A hydrophobic patch ringed by charges poses two problems at once: a binder has to cover the greasy side chains, and it has to suit their polar neighbors. This site on a plasmid stabilization protein from Candidatus Kaiserbacteria is such a surface, and the binder is a nanobody.

Target sequence: MKLRLIPQATQDLHDIRAYLVPHSSSGAEHVRLAIESTIDLLALFPGIARNTDIEDVRVILVTSYPYLVYHRLTKKEVVVIHVRHSSRDFPTSSELERQ

Starting nanobody: QVQLQESGGGLVQAGGSLRLSCAASERISSLYAVGWFRQGPGKEREFAAAINLSKDKTYYADSVKGRFTISRDNDKNTVYLQMNSLKPDDTAVYYCAARSEDDSIVNFGEEYLDYWGQGTQVTVSS

Predicted complex (target, then binder):
Amino acid sequence: MKLRLIPQATQDLHDIRAYLVPHSSSGAEHVRLAIESTIDLLALFPGIARNTDIEDVRVILVTSYPYLVYHRLTKKEVVVIHVRHSSRDFPTSSELERQ
Amino acid sequence: QVQLQESGGGLVQAGGSLRLSCAASERISSLYAVGWFRQGPGKEREFAAAINLSKDKTYYADSVKGRFTISRDNDKNTVYLQMNSLKPDDTAVYYCAARSEDDSIVNFGEEYLDYWGQGTQVTVSS
Repeated sequence: MKLRLIPQATQDLHDIRAYLVPHSSSGAEHVRLAIESTIDLLALFPGIARNTDIEDVRVILVTSYPYLVYHRLTKKEVVVIHVRHSSRDFPTSSELERQ
Repeated sequence: QVQLQESGGGLVQAGGSLRLSCAASERISSLYAVGWFRQGPGKEREFAAAINLSKDKTYYADSVKGRFTISRDNDKNTVYLQMNSLKPDDTAVYYCAARSEDDSIVNFGEEYLDYWGQGTQVTVSS
């Protein structure tokens, strides 16, 4: 299965790195690797993620770190929409409607 | 169609070890991934471990990391889950699942149709 990040998800990853690097550059790298590993696992077994209240939007918790990966599944792709710290509010419907 | 058969479950004391086997009806070298999932009493089925067979990359749930090891033996057409330092919370029915390389498997609405075994019971006594 192919993996695609929409521009917002790519921006989310940059924002997470920008937040973490001043506190710990090695910690920021560990979080980046954990997010990538979780997305890889999601592409292997999409069924491990949970549904959300928003149609066709699913969520999975990042291994070892408090981040959530919001995504959609298509016929051929896992489309990552957002990556957010788990302490943040649930994304709005407008934030999740982007393809 | 790929058929999967789990074996190696049983009753074991806490701190003990078991090795689960997942035998495939087709050569595992032609599969994309194999994973182990488990369902404890009154709980939802959860991910335990997986291997991407094309990249030889392994994945573990936090609850089993450092204690469980997934591996494969292409000659025996089998994927193993070595479970060490077992705890009562590891008590569950363990299922193996495989995903073939065909992208069409992915597009099944809410559920994804992978190949699943019948499950093997693991009971860890205190």

Numbering is sequential along each chain. At the outset, the nanobody uses both its CDR loops and its framework to cover target L41, L44, F45 and I48. All structures and binding outcomes here are computational estimates, with no measurements behind them.

## Design 1: S100->R and I105->L

Neither S100 nor I105, both in CDR3, makes steady contact with the target. Swapping them is predicted to strengthen binding, and this becomes the running best. L105 rests against target P46, K76 and E77 and forms a backbone hydrogen bond with target K75. R100 finds no partner, so the leucine is the likelier contributor, though neither swap is tested alone.

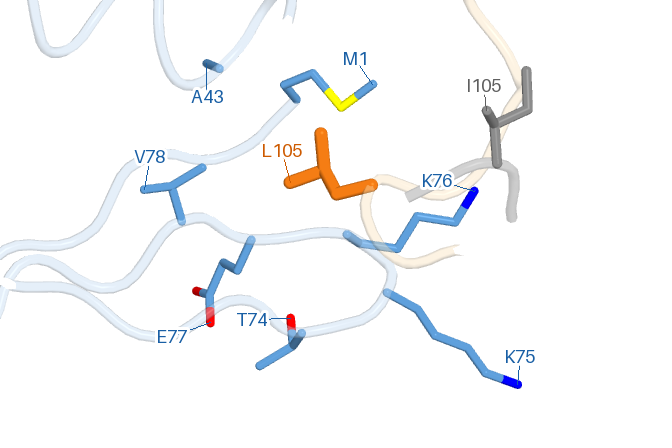
I105->L near target K75, K76 and E77, with the old binder laid onto the new pose (old side chain gray, new orange, target blue). Each close-up shows one of several predicted models, with close polar atoms joined by dashes; only those that persist from model to model count as bonds in the text.

## Design 2: A33->R and L113->W

A33 in CDR1 sits against target L44 and F45, while L113 in CDR3 has no steady partner. Predicted binding weakens sharply, and the nanobody can no longer be placed reliably. A long, charged arginine probably fits this hydrophobic spot poorly, but the tryptophan may share the blame.

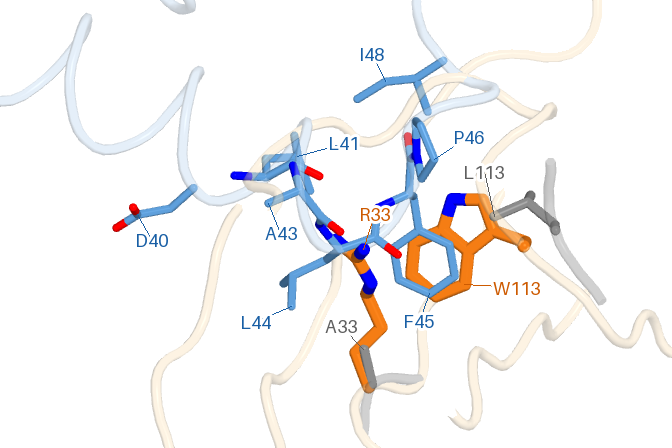
A33->R and L113->W laid onto the earlier pose, near target L44, F45 and P46.

## Design 3: V34->P and Y59->I

V34 in CDR1 only grazes target F45, whereas Y59 in CDR2 lies across target S37, D40, L41 and L44. The pair is predicted to weaken binding greatly, leaving no dependable model of the complex. Proline could distort the backbone, and isoleucine may cover too little of the target helix.

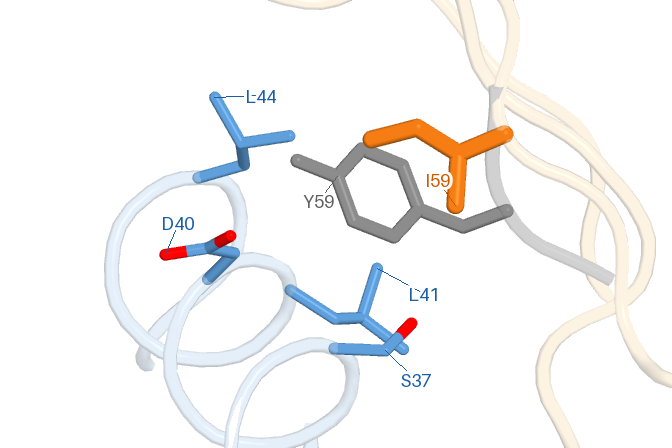
Y59->I beside target S37, D40, L41 and L44.

## Design 4: Y59->N

Here the tyrosine on that helix changes alone. Binding is again predicted to be far weaker, with the nanobody's placement uncertain. Changing position 59 is therefore enough by itself, perhaps because a small polar amide cannot replace a broad ring.

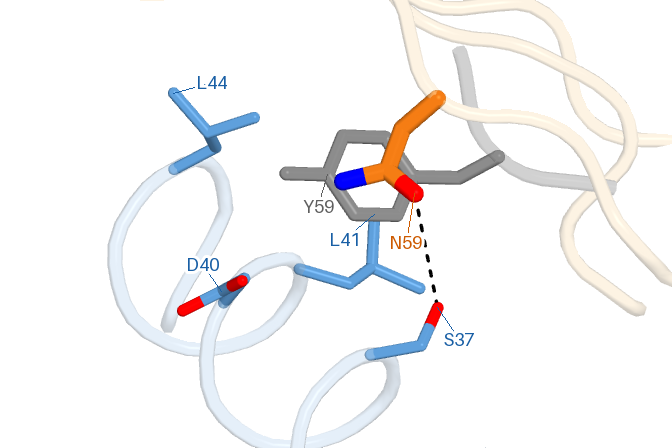
Y59->N beside target S37, D40, L41 and L44.

## Design 5: Y112->D

Y112 in CDR3 touches target P46, G47 and L73 and hydrogen-bonds to target R58. The swap is predicted to weaken binding. Although an acid might seem a natural partner for arginine, D112 makes no lasting contact, and is probably too short to reach.

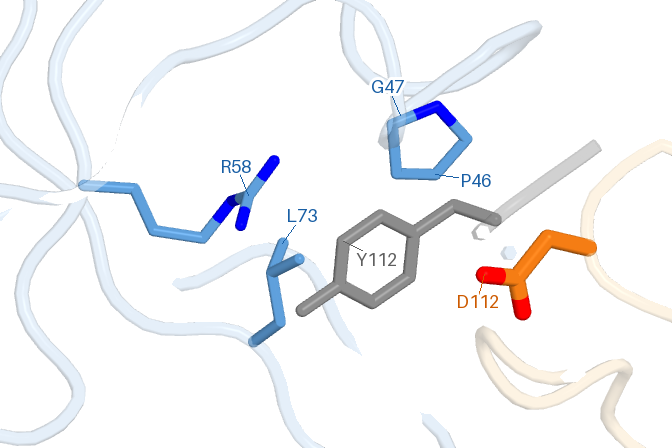
Y112->D with target P46, G47, R58 and L73.

## Design 6: R99->Y and L113->M

In CDR3, R99 leans on target F45, and L113 has no regular contact. Together the swaps weaken predicted binding severely. No trustworthy bound arrangement emerges, so contacts cannot tell us which is responsible.

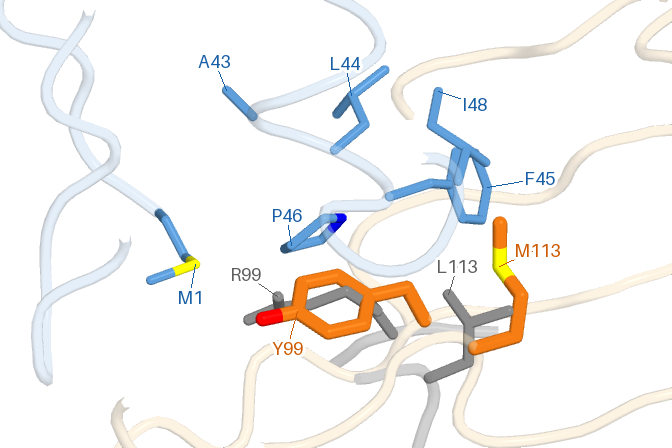
R99->Y and L113->M near target L44, F45 and P46.

## Design 7: Y32->L and A33->L

Y32 in CDR1 touches target M1 and L44, and A33 meets target L44 and F45. With two leucines, binding is expected to weaken greatly, and the pose becomes uncertain. Both designs that enlarge A33 fare badly, suggesting tight space, although each carries a second swap.

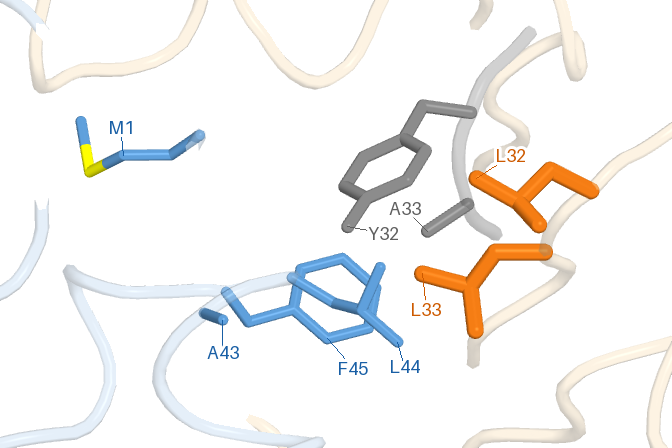
Y32->L and A33->L near target M1, A43, L44 and F45.

## Design 8: S104->D

S104 in CDR3 just brushes target K75. Aspartate is predicted to strengthen binding and joins the running best. D104 and its neighbor L105 now both rest on target K75, though Y112 loses some packing. A negative charge plausibly suits this target loop, with its two adjacent lysines.

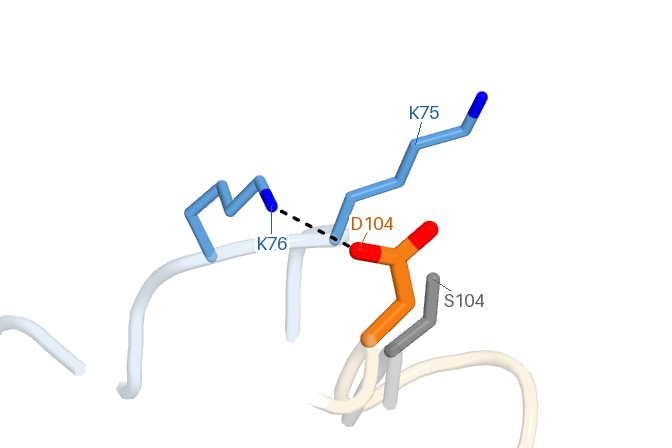
S104->D beside target K75 and K76.

## Design 9: G35->V and A97->Y

G35 in CDR1 and A97 in CDR3 both lie at the fringe of target F45. Predicted binding is essentially unchanged, and the swaps are not kept. Both new side chains reach that ring, but the nanobody's F37 and A50 lose it, apparently trading one set of contacts for another.

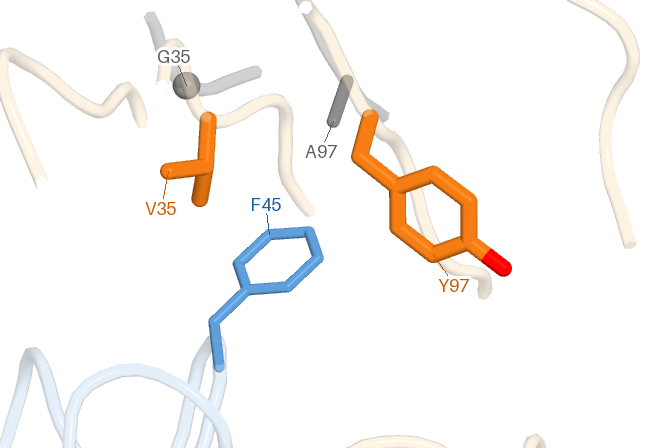
G35->V and A97->Y around target F45.

## Design 10: D104->T

In the running best, D104 lies against target K75. Threonine is predicted to weaken binding markedly. T104 holds no steady contact, and nearby V106 slips off target T74. With both serine and threonine trailing aspartate, charge looks like the useful feature.

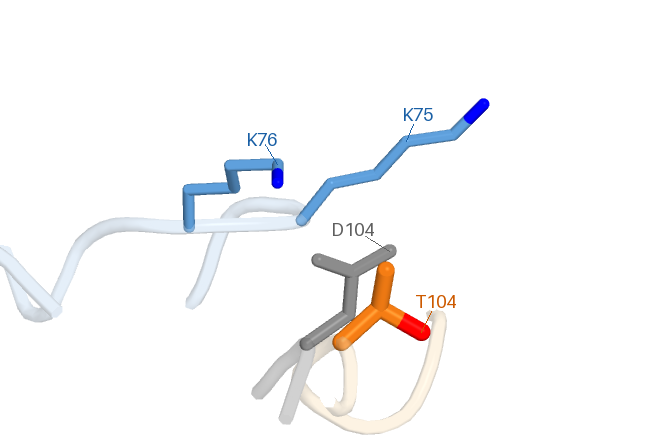
D104->T beside target K75 and K76.

## Design 11: Y32->E and V34->I

Y32 rests on target L44, while V34 hardly reaches target F45. These swaps strengthen predicted binding, and both are carried forward. E32 keeps the contact with target L44 and adds a salt bridge to target K2, while I34 stays peripheral. The new charge pair is a likely explanation, though its effect is not isolated.

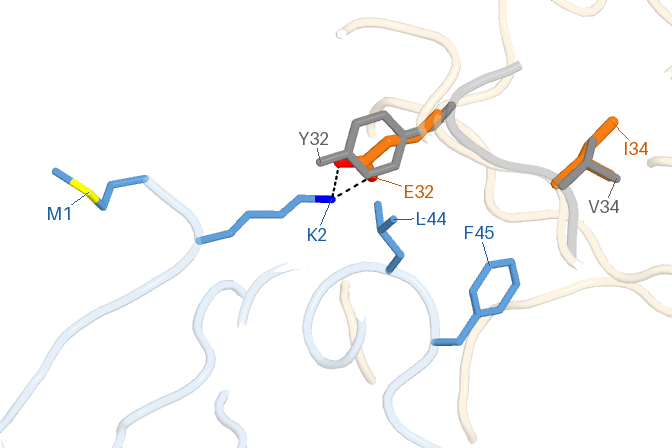
Y32->E and V34->I with target M1, K2, L44 and F45.

## Design 12: G35->I and R99->K

G35 skims target F45, and R99 lies against target L44, hydrogen-bonding to its backbone. The prediction is weaker binding. K99 keeps the packing but loses the hydrogen bond. I35 reaches target F45, while the nanobody's F37 loses target F45 and I48. Either crowding or the missing bond could account for the decline.

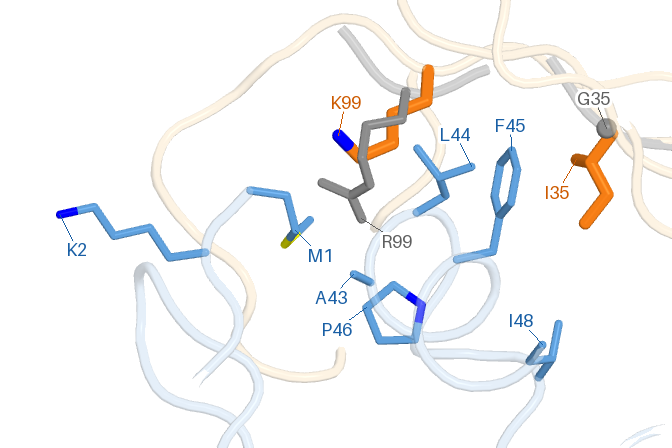
G35->I and R99->K near target L44, F45 and I48.

## Design 13: I34->M and Y112->G

I34 has only a glancing contact with target F45, while Y112 spans target P46, G47, R58 and L73. This pair is predicted to weaken binding. M34 remains marginal, and G112 gives up the tyrosine's contacts, including its hydrogen bond. As in design 5, losing the ring seems costly.

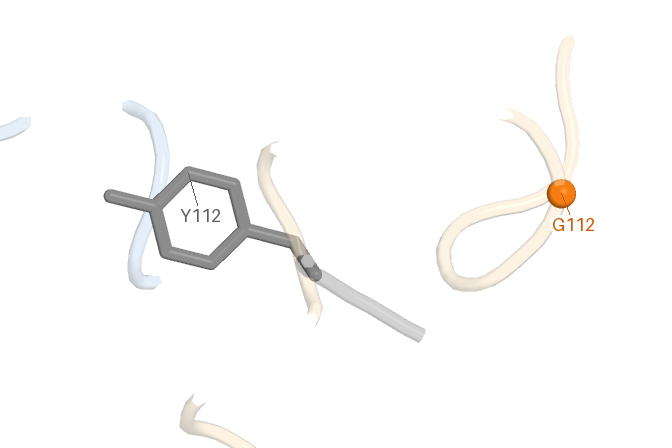
Y112->G with the old binder laid onto the new pose and no target residue close enough to draw.

## Design 14: Y59->T

Y59 still covers target S37, D40, L41 and L44. With threonine, predicted binding weakens steeply. T59 makes no steady contact, and the salt bridge from the nanobody's K57 to target D40 disappears, as does N52's contact with target L44. The tyrosine may help seat its CDR2 neighbors.

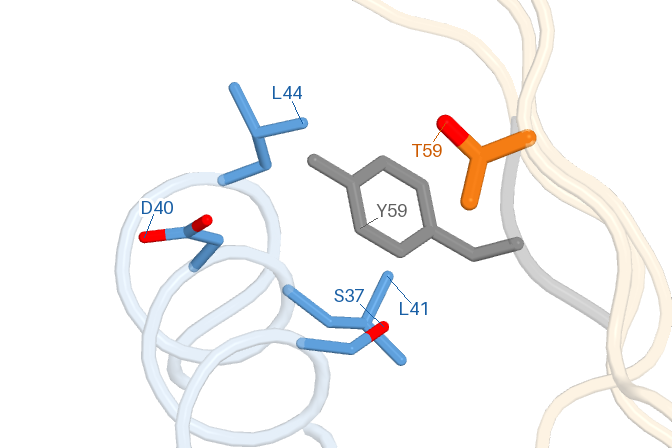
Y59->T beside target S37, D40, L41 and L44.

## Design 15: R99->F and F108->Q

R99 hydrogen-bonds to the backbone of target L44, and F108 in CDR3 grazes target K75. Much weaker binding is predicted. F99 still touches target L44 but its ring cannot donate that bond. Q108 has no steady partner, and Y112 loses its hydrogen bond to target R58. All three replacements of R99 accompany losses, hinting that arginine matters, though none is tested alone.

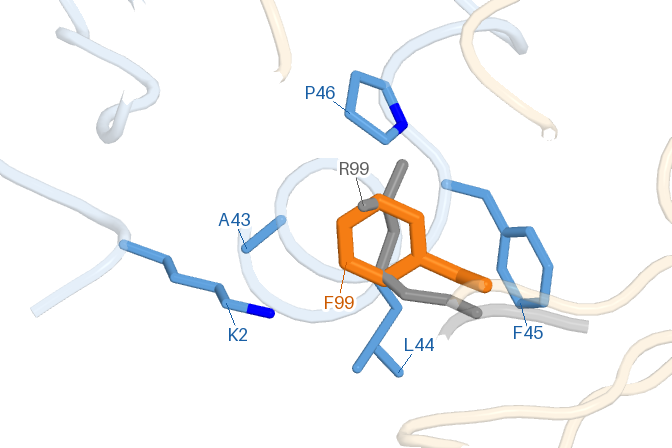
R99->F near target K2, A43, L44, F45 and P46.

## Design 16: Y59->M

A flexible hydrophobic chain replaces the ring lying along the target helix from S37 to L44. The swap is predicted to weaken binding substantially. M59 touches only target L41, and the salt bridges to target K2 and D40 are lost. Hydrophobicity alone seems insufficient without tyrosine's shape or hydroxyl.

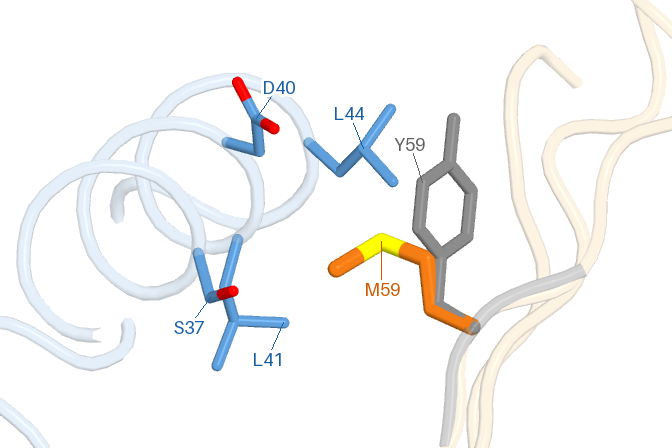
Y59->M beside target S37, D40, L41 and L44, with the old binder laid onto the new pose.

## Design 17: D102->G and V106->L

In CDR3, D102 scarcely meets target K76, and V106 only brushes target L73, T74 and K75. Binding is predicted to strengthen, making this the running best. L106 now settles against all three, while G102 has no steady contact and D104 loses its salt bridge to target K76. Leucine's extra reach may explain the gain, though glycine could also relax the loop.

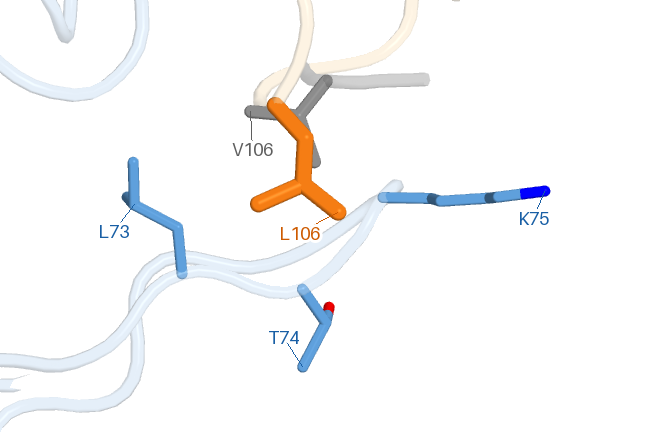
V106->L beside target L73, T74 and K75.

## Design 18: D114->V

D114, late in CDR3, has no consistent target partner. Valine is predicted to strengthen binding and is kept. V114 meets target F45, and the salt bridge between D104 and target K76 returns. A small hydrophobic group is probably a better neighbor for the aromatic ring than a carboxylate.

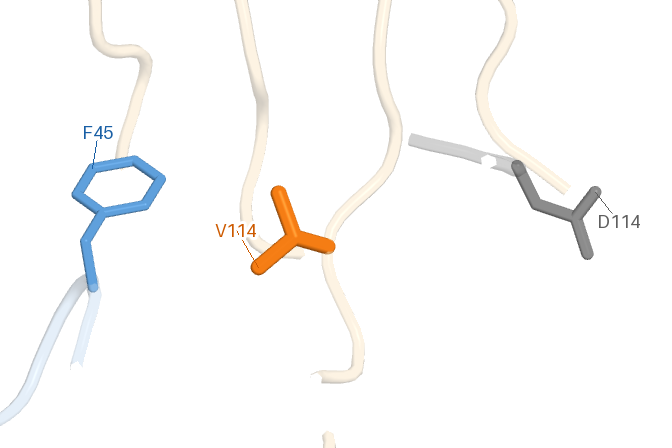
D114->V beside target F45, with the old binder laid onto the new pose.

## Design 19: I34->L and N52->K

I34 sits at the edge of target F45, and N52 in CDR2 touches target L44. Predicted binding holds about level, so the running best stands. L34 and K52 make the same contacts as their predecessors, suggesting some tolerance at both positions.

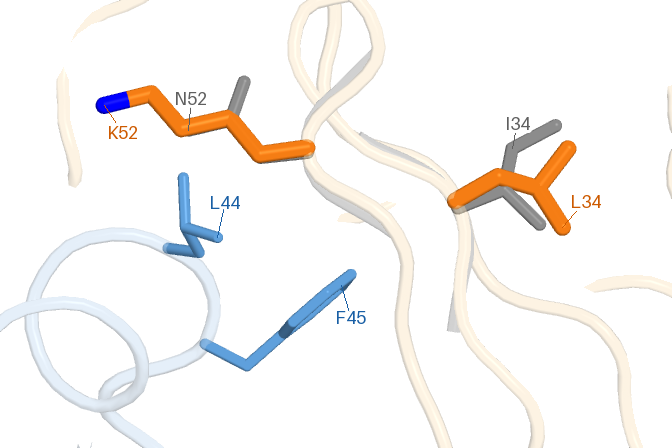
I34->L and N52->K near target L44 and F45.

## What this target wants

The overall best is design 18, predicted to bind far more strongly than the start. It carries Y32->E, V34->I, S100->R, D102->G, S104->D, I105->L, V106->L and D114->V.

Final nanobody: QVQLQESGGGLVQAGGSLRLSCAASERISSLEAIGWFRQGPGKEREFAAAINLSKDKTYYADSVKGRFTISRDNDKNTVYLQMNSLKPDDTAVYYCAARREGDDLLNFGEEYLVYWGQGTQVTVSS

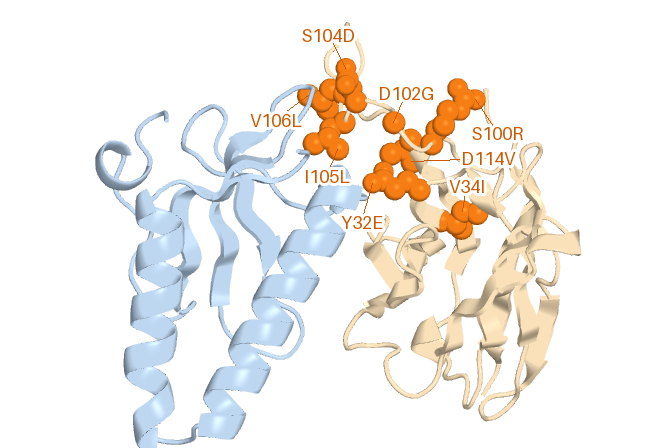
The final complex, with the target pale blue, the nanobody pale orange and side chains that differ from the start as orange spheres.

The predictions favor close, uncrowded cover of target L41, L44, F45 and I48. On the nanobody, that means tyrosine at 59, framework phenylalanines at 37 and 47, a small hydrophobic side chain at 114, and probably alanine at 33 and arginine at 99. Tyrosine at 112 extends the interface to target P46, R58 and L73.

Around the rim, they favor leucines at 105 and 106 against the target stretch from L73 to E77, along with complementary charges: E32 for target K2, D104 for target K76, and K57 for target D40.

They argue against replacing either interface tyrosine or removing the charge at 104 and, less certainly, against enlarging A33 or replacing R99. Extra bulk around target F45 brings no predicted gain when it displaces contacts the nanobody already makes.